# Side-chain substitutions in a minibinder against a lasso peptide biosynthesis B2 protein

This site asks a binder to cover exposed hydrophobic side chains while satisfying the arginines and backbone polar groups around them. The target was a Streptomyces lasso peptide biosynthesis B2 protein, possibly a single domain of it, and the design was a 73-residue minibinder. All structures were predicted, and every outcome reflects a computed score for the interface rather than a measurement.

Target sequence: MHVLARVARLRVAVLRAVRRGAALATHRQALRARRDVTGSSTLCAGRYCLQRSLATALLCRMLGTWPTWCSGVRTPPFSAHARVEAEGRRVGEPADTASYRPLLTVPPTACEQAP

Starting binder: HLQGKLVPADDGNKYVFYMKDADDDDWFYLGEADLSGIYDEEKDEYTLKIKDQNGNTVTVTATKEELKNMLKQ

Structure prediction before any mutation:
């Protein structure tokens, strides 16, 4: 079991702490990280969008960047999904995930525009 | 895809909404939900008002069965 698979169990507060100091990930950087995650874990290649998205963000962090980690919901039918975005775009996601409404996001610290 | 869970809060119509991957042991906080009793019997739709991390309200619907499944966990 790689460290990345264990990261999928991290809480959101930990993600906010972990992102500190990271540069904004480009879409290419985030997509490369996502491909590395799905290539090293059959679970993350499949149905496990929360683990995949968390592992992708953490791998970016280990390489010095942070994407926007997103979770959201849609209806009908009611469902939830987690993904990463970079440069305002979803990273490696099927087109139909665009319909999820964001509820909880963890962008790079610079993107939150602290007062 | 993700499983959802509603856990009662102190207020009678308020719940904490969590999610996880299907066989993961850890639940991820997603927001707070209000189930103030609006159910459309013709459409089989409960209205859930979920507050996001910024305090904005997202309104979604769930069927009776979907809501029941989220409350069982």
């Amino acid at each position: 079991m790689h460290v990345l698979a264990r990261v999928a169990r991290l809480r959101v507060a930990v993600l906010r702490a972990v992102r500190r100091g990271a540069a904004l990930a480009t879409h290419r950087q985030a997509l490369r990280a996502r491909r590395d995650v799905t290539g090293s874990s059959t679970l993350c290649a499949g149905r496990y969008c929360l683990q995949r998205s968390l592992a992708t963000a953490l791998l970016c962090r280990m390489l010095g960047t942070w994407p926007t980690w997103c979770s959201g919901v849609r209806t009908p039918p009611f469902s939830a999904h987690a993904r990463v975005e970079a440069e305002g775009r979803r990273v490696g996601e099927p087109a139909d995930t665009a319909s999820y409404r964001p509820l909880l996001t963890v962008p790079p610290t610079a993107c939150e525009q602290a007062p | 895809h993700l499983q959802g869970k509603l856990v009662p809060a102190d207020d009678g119509n308020k719940y904490v909404f969590y999610m996880k991957d299907a066989d993961d042991d850890d639940w991820f906080y997603l927001g707070e939900a209000d189930l103030s009793g609006i159910y459309d019997e013709e459409k089989d739709e409960y209205t859930l008002k979920i507050k996001d991390q910024n305090g904005n309200t997202v309104t979604v619907t769930a069927t009776k069965e979907e809501l029941k499944n989220m409350l069982k966990q």

The starting binder's strands and loops covered a patch around target Leu50 and Trp69, and a neighbouring surface formed by target Phe78 and Leu103. Each step introduced mutations into the baseline, meaning the best binder up to that point.

## Step 1

Mutating glycine 4 to glutamine and phenylalanine 28 to methionine gave a design that scored far above the start and became the baseline. Gln4, on the first strand, reached target Ala80, where glycine had made no steady contact. Met28, on the third strand, kept target Arg11, Val12, Leu15, Leu50 and Trp69, exchanging Leu10 for Leu54. Binder Tyr29 gained a backbone hydrogen bond with target Ala8. Flexible methionine may fit this pocket better than a rigid ring, although neither mutation was tested alone.

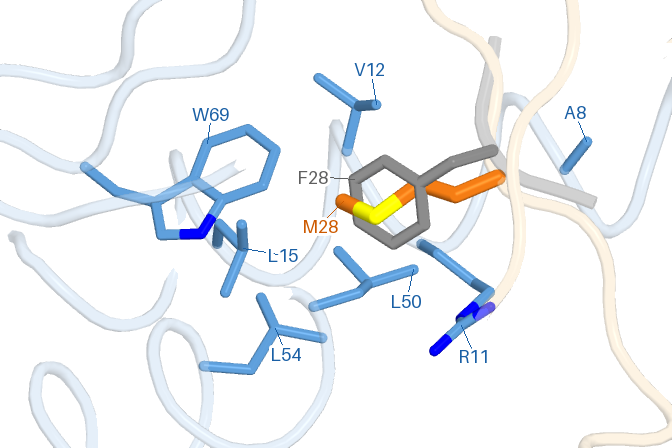
Phenylalanine 28 (old, gray) to methionine (new, orange), with target residues (blue) including Val12, Leu50 and Trp69. Throughout, dashed lines are the polar contacts of just the one model drawn; a bond that most other predictions lack is treated as absent in the text.

## Step 2

With lysine 5 to asparagine, aspartate 24 to glutamine and methionine 28 to leucine, the variant scored far below the baseline. Gln24 gained a hydrogen bond to target Gln51, but Asn5 lost target Leu4, and Leu28 retained only target Val12, Leu50 and Trp69. Leucine's shorter reach may have contributed.

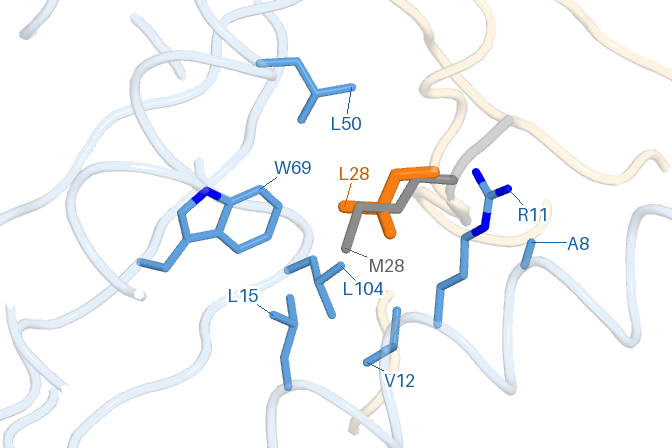
Methionine 28 to leucine, with target Val12, Leu50 and Trp69.

## Step 3

Methionine 28 to isoleucine scored below the baseline. Like leucine, isoleucine lost target Arg11, Leu15 and Leu54, and the backbone bond from binder Tyr29 to target Ala8 disappeared. This single mutation suggests that the pocket favors a long, unbranched side chain over hydrophobicity alone.

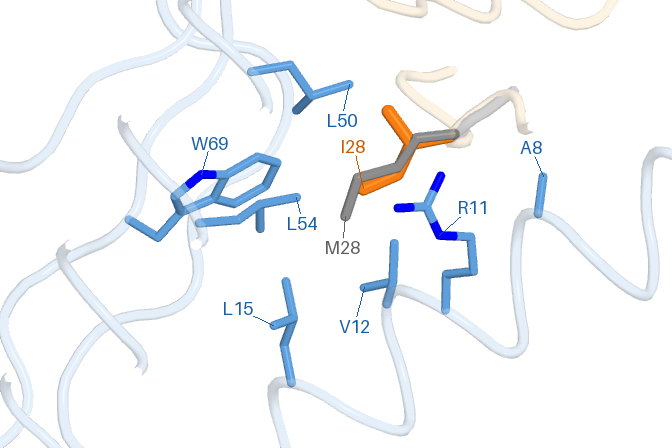
Methionine 28 to isoleucine, with target Arg11, Leu15 and Leu54.

## Step 4

Alanine 22 to arginine scored level with the baseline and was not kept. This loop residue traded a backbone hydrogen bond to target Tyr48 for packing against it, apparently an even exchange.

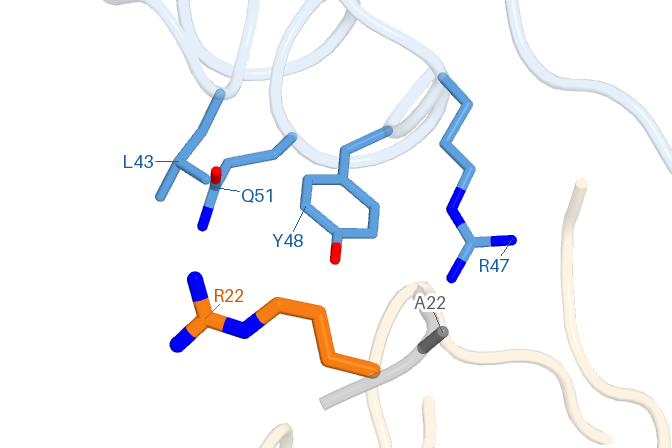
Alanine 22 to arginine, with target Arg47 and Tyr48.

## Step 5

The pair glutamate 32 to glycine and aspartate 52 to leucine scored far below the baseline, and no reliable complex was predicted. Glu32 had formed a salt bridge with target Arg9, and Asp52 had rested against target Leu103. Losing the charge pair, or destabilising a strand with glycine, could have contributed.

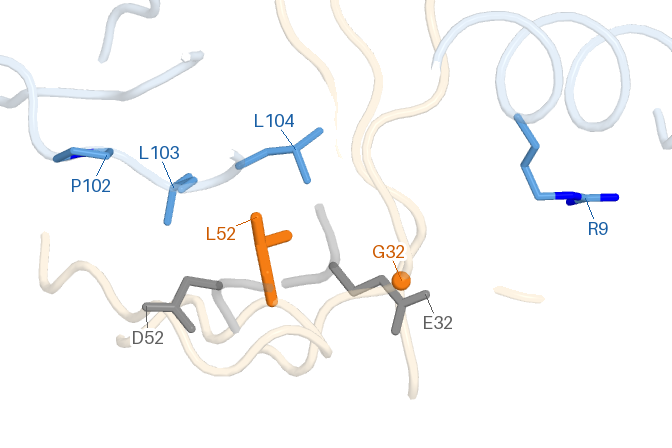
Glutamate 32 to glycine and aspartate 52 to leucine, with target Arg9 and Leu103.

## Step 6

Together, glutamine 4 to histidine, aspartate 21 to alanine and alanine 22 to glutamine scored far below the baseline, leaving the binder's placement uncertain. In its loop, Asp21 had hydrogen-bonded to the backbone of target Cys49, Leu50 and Gln51. A carboxylate suits such a run of amides, and alanine cannot replace it, though the other mutations may share responsibility.

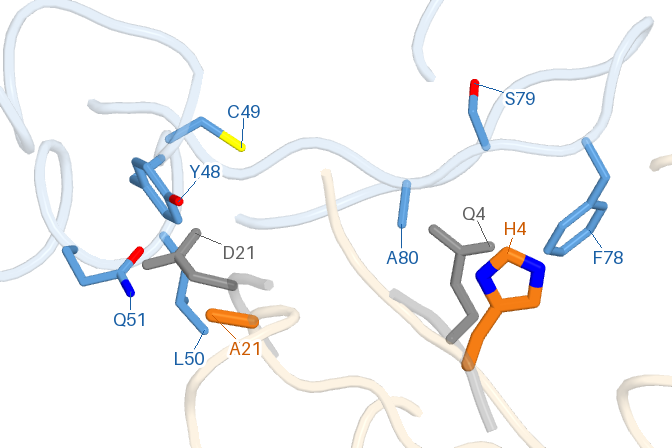
Aspartate 21 to alanine and glutamine 4 to histidine, with target Cys49, Leu50, Gln51 and Ala80.

## Step 7

Methionine 70 to leucine left the score essentially unchanged, and the baseline stood. Both side chains packed from the binder's helix against target Phe78, suggesting that either aliphatic group serves here.

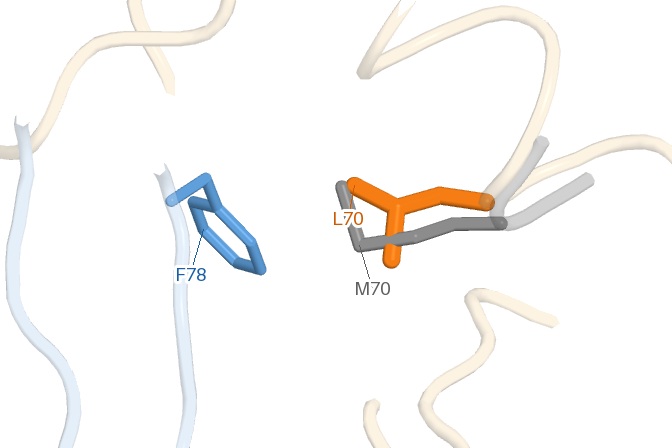
Methionine 70 to leucine, with target Phe78.

## Step 8

A variant carrying lysine 5 to alanine, aspartate 26 to asparagine and glutamate 66 to aspartate scored below the baseline. Ala5 lost target Leu4, while Asn26 preserved the backbone bond to target Arg11. Asp66 still touched target Phe78 but no longer hydrogen-bonded to its backbone, probably because it is one carbon shorter. Either loss could have mattered.

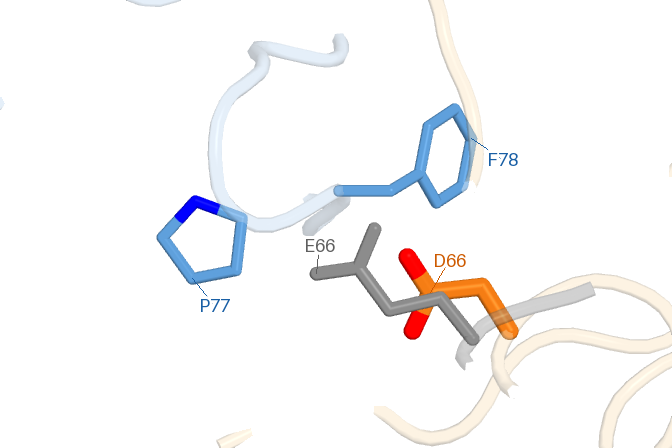
Glutamate 66 to aspartate, with target Pro77 and Phe78.

## Step 9

Combining aspartate 24 to asparagine, leucine 30 to tyrosine and valine 58 to lysine produced a design that scored far below the baseline. No dependable arrangement emerged. Asp24 had been peripheral, but Leu30 and Val58 had both packed against target Leu103, where a bulky ring or a charge may fit poorly.

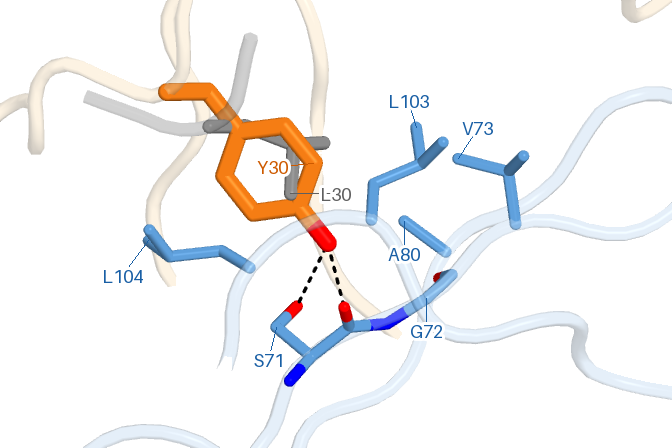
Leucine 30 to tyrosine, with target Ser71 and Leu103.

## Step 10

After methionine 28 to lysine, alanine 33 to isoleucine and valine 60 to isoleucine, the design scored far below the baseline and could not be placed with confidence. Ala33 had lacked steady contacts, and Val60 had touched target Thr75 and Phe78. Lysine is long and unbranched, but burying its charge in the methionine's pocket would probably be costly.

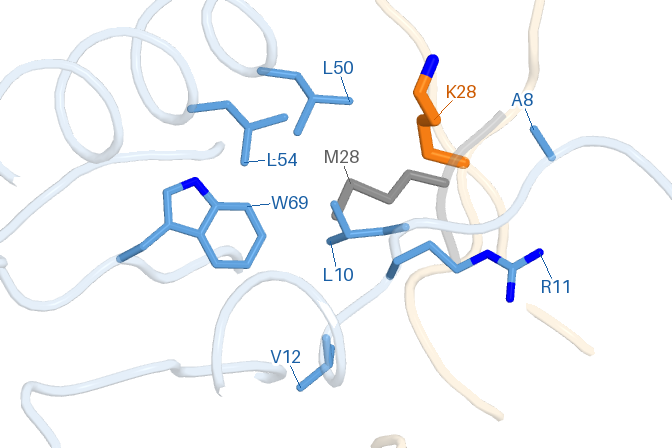
Methionine 28 to lysine, with target Val12, Leu50 and Trp69.

## Step 11

Aspartate 21 to arginine with threonine 61 to serine scored far below the baseline, without a trustworthy pose. Arginine cannot accept the backbone hydrogen bonds that aspartate did. Serine retains the hydroxyl with which Thr61 bonded to target Thr75, making position 21 the likelier cause.

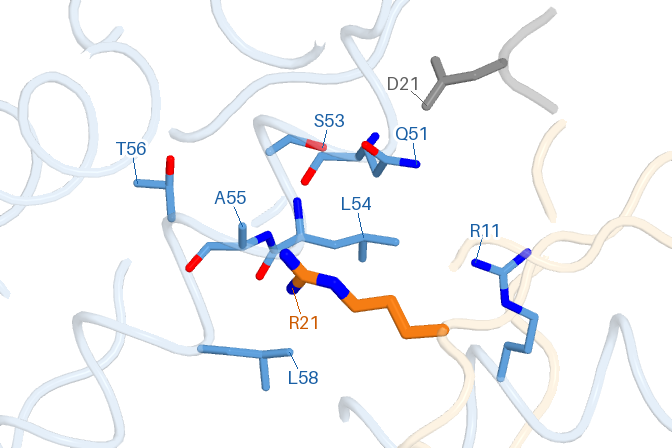
Aspartate 21 to arginine, with the variant laid onto the earlier pose beside target Arg11, Gln51 and Leu54.

## Step 12

The mutations leucine 2 to tryptophan, methionine 28 to tyrosine and glutamine 53 to tyrosine jointly scored far below the baseline. Trp2 kept leucine's partners and added a hydrogen bond to the backbone of target Ala80. Tyr28 lost target Val12, Leu15 and Trp69, perhaps because its polar ring fitted poorly. Tyr53 lay against target Arg9 and Val12, forfeiting glutamine's bonds to target Leu103 and Thr105.

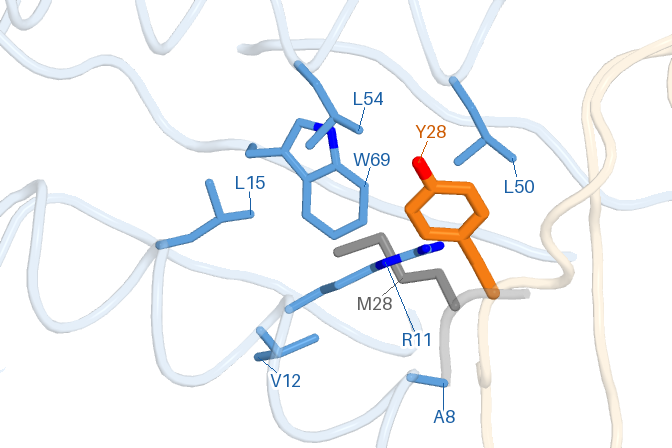
Methionine 28 to tyrosine, with target Val12, Leu15 and Trp69.

## Step 13

When methionine 28 to lysine was paired with tyrosine 29 to leucine, the design scored far below the baseline. Lys28 only grazed target Arg11 and Leu50. Leu29 moved onto target Arg11, Leu54 and Trp69, abandoning the backbone bond with target Ala8. The binder appeared to shift, putting leucine where the charge would otherwise have been buried.

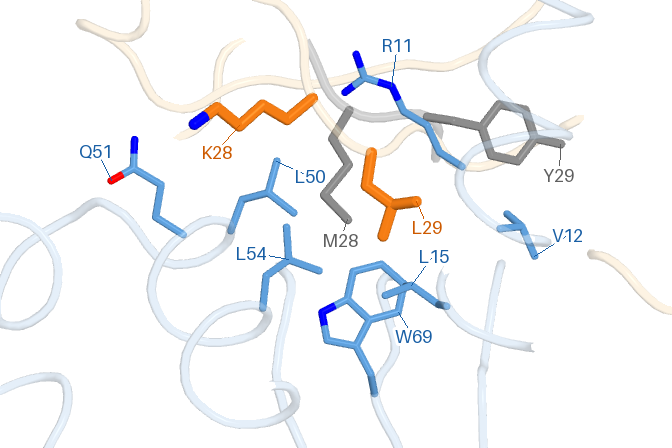
Methionine 28 to lysine and tyrosine 29 to leucine, with the old binder laid onto the new pose beside target Arg11, Leu54 and Trp69.

## Step 14

Introducing glutamine 4 to methionine, aspartate 21 to phenylalanine and threonine 59 to tryptophan gave a variant that scored far below the baseline. Its position on the target was unresolved. Thr59 had only brushed target Arg101, whereas phenylalanine removed the hydrogen-bonding carboxylate, a loss shared with steps 6 and 11.

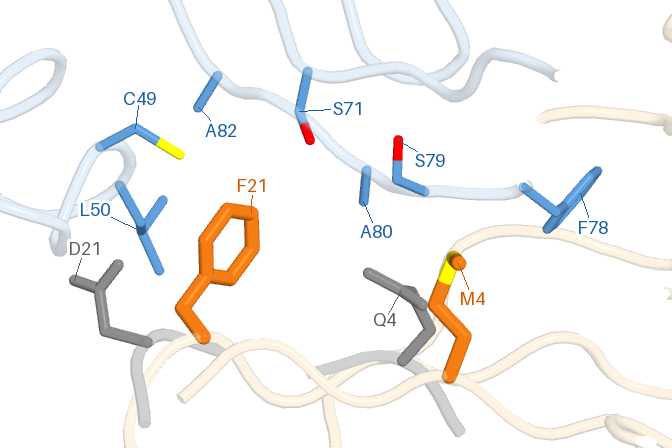
Aspartate 21 to phenylalanine and glutamine 4 to methionine, with target Cys49, Leu50 and Ala80.

## Step 15

Glutamine 4 to leucine scored above the baseline and replaced it. Glutamine had touched only target Ala80, while leucine also reached target Phe78 and Ser79. Added nonpolar packing probably outweighed the contacts lost between binder Met28 and target Leu15, and between binder Thr61 and target Thr75.

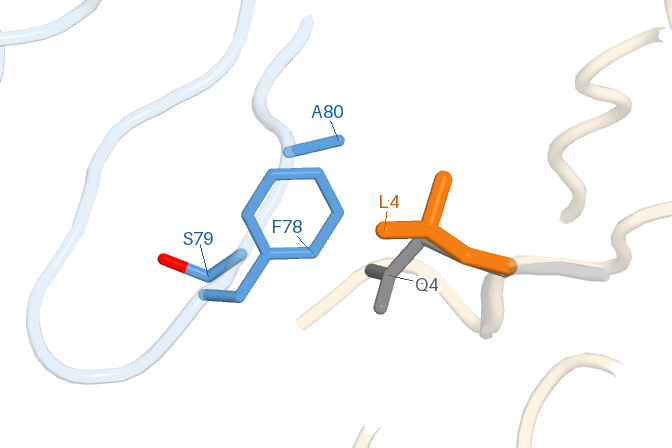
Glutamine 4 to leucine, with target Phe78, Ser79 and Ala80.

## Step 16

Histidine 1 to alanine scored on a par with the baseline and was set aside. The terminal backbone bond with target Arg47 disappeared, while binder Leu2 gained one with target Ala80, possibly compensating.

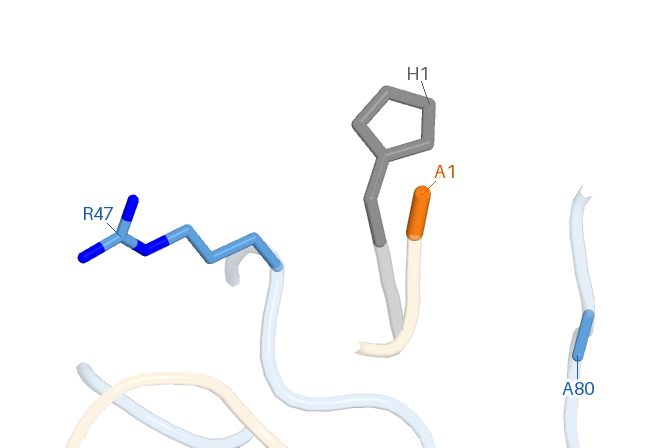
Histidine 1 to alanine, with target Arg47 and Ala80.

## Step 17

With valine 7 to alanine, leucine 48 to phenylalanine and glutamine 53 to arginine, the design scored above the baseline, and all three were carried forward. Positions 7 and 48 made no steady target contact before or after. In its loop, Arg53 lost glutamine's hydrogen bonds to target Arg16, Leu103 and Thr105. The contacts do not explain the gain.

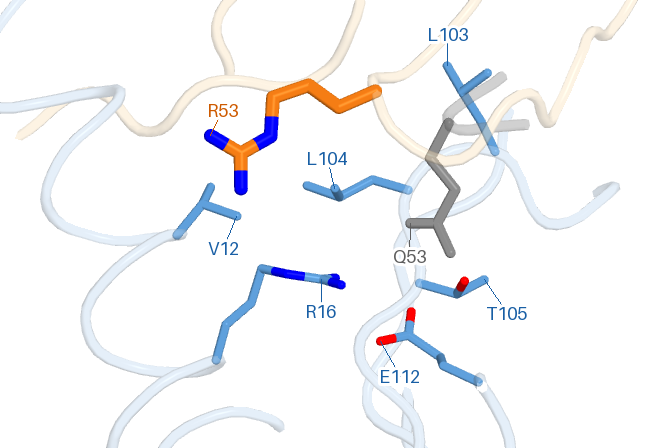
Glutamine 53 to arginine, with target Arg16, Leu103 and Thr105.

## Step 18

Leucine 4 to glutamine together with phenylalanine 48 to leucine scored far below the baseline. Gln4 withdrew from target Phe78 and Ser79 to Ala80, consistent with step 15, and binder Tyr29 lost its backbone bond with target Ala8. Leu48 only skimmed target Phe78. Phenylalanine may have supported the binder's fold, but its effect was not isolated.

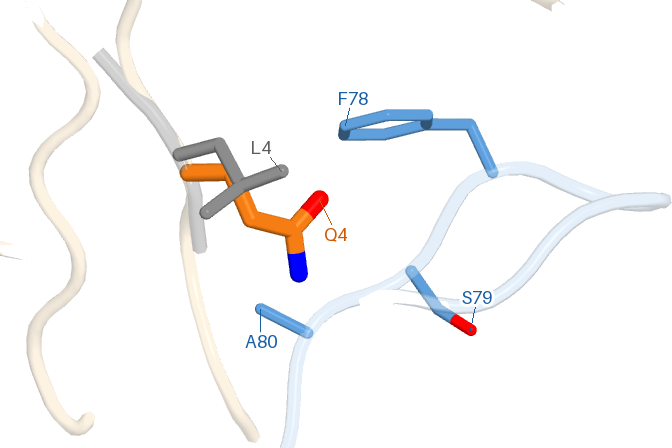
Leucine 4 to glutamine, with target Phe78, Ser79 and Ala80.

## What the predictions favor

The best design came from step 17. It scored far above the start, with a confidently predicted interface, and carried Leu4, Ala7, Met28, Phe48 and Arg53.

Final binder: HLQLKLAPADDGNKYVFYMKDADDDDWMYLGEADLSGIYDEEKDEYTFKIKDRNGNTVTVTATKEELKNMLKQ

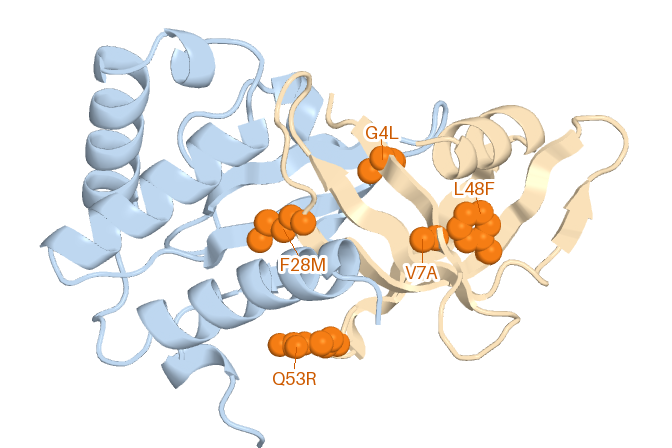
The final complex, with the target pale blue, the binder pale orange and side chains differing from the start as orange spheres.

The predictions favor a long, flexible, uncharged side chain at binder position 28, against target Val12, Leu50, Leu54 and Trp69. Methionine did best there, while variants with branched, aromatic or charged residues scored lower, though only isoleucine was tested alone. Around target Phe78, they favor leucine at binder position 4 and accept methionine or leucine at 70. Binder Leu30 and Val58 supplied compact nonpolar cover for target Leu103.

Among polar contacts, the predictions favor keeping binder Asp21 against the backbone of target residues 49–51, Glu32 beside target Arg9, Glu66 within reach of the target Phe78 backbone, and the backbone pairing of Tyr29 with target Ala8. This evidence came largely from combined mutations. Binder positions 1 and 22 tolerated the substitutions tried alone. The changes most worth avoiding appear to be removing the carboxylate at position 21 and placing a charge at position 28.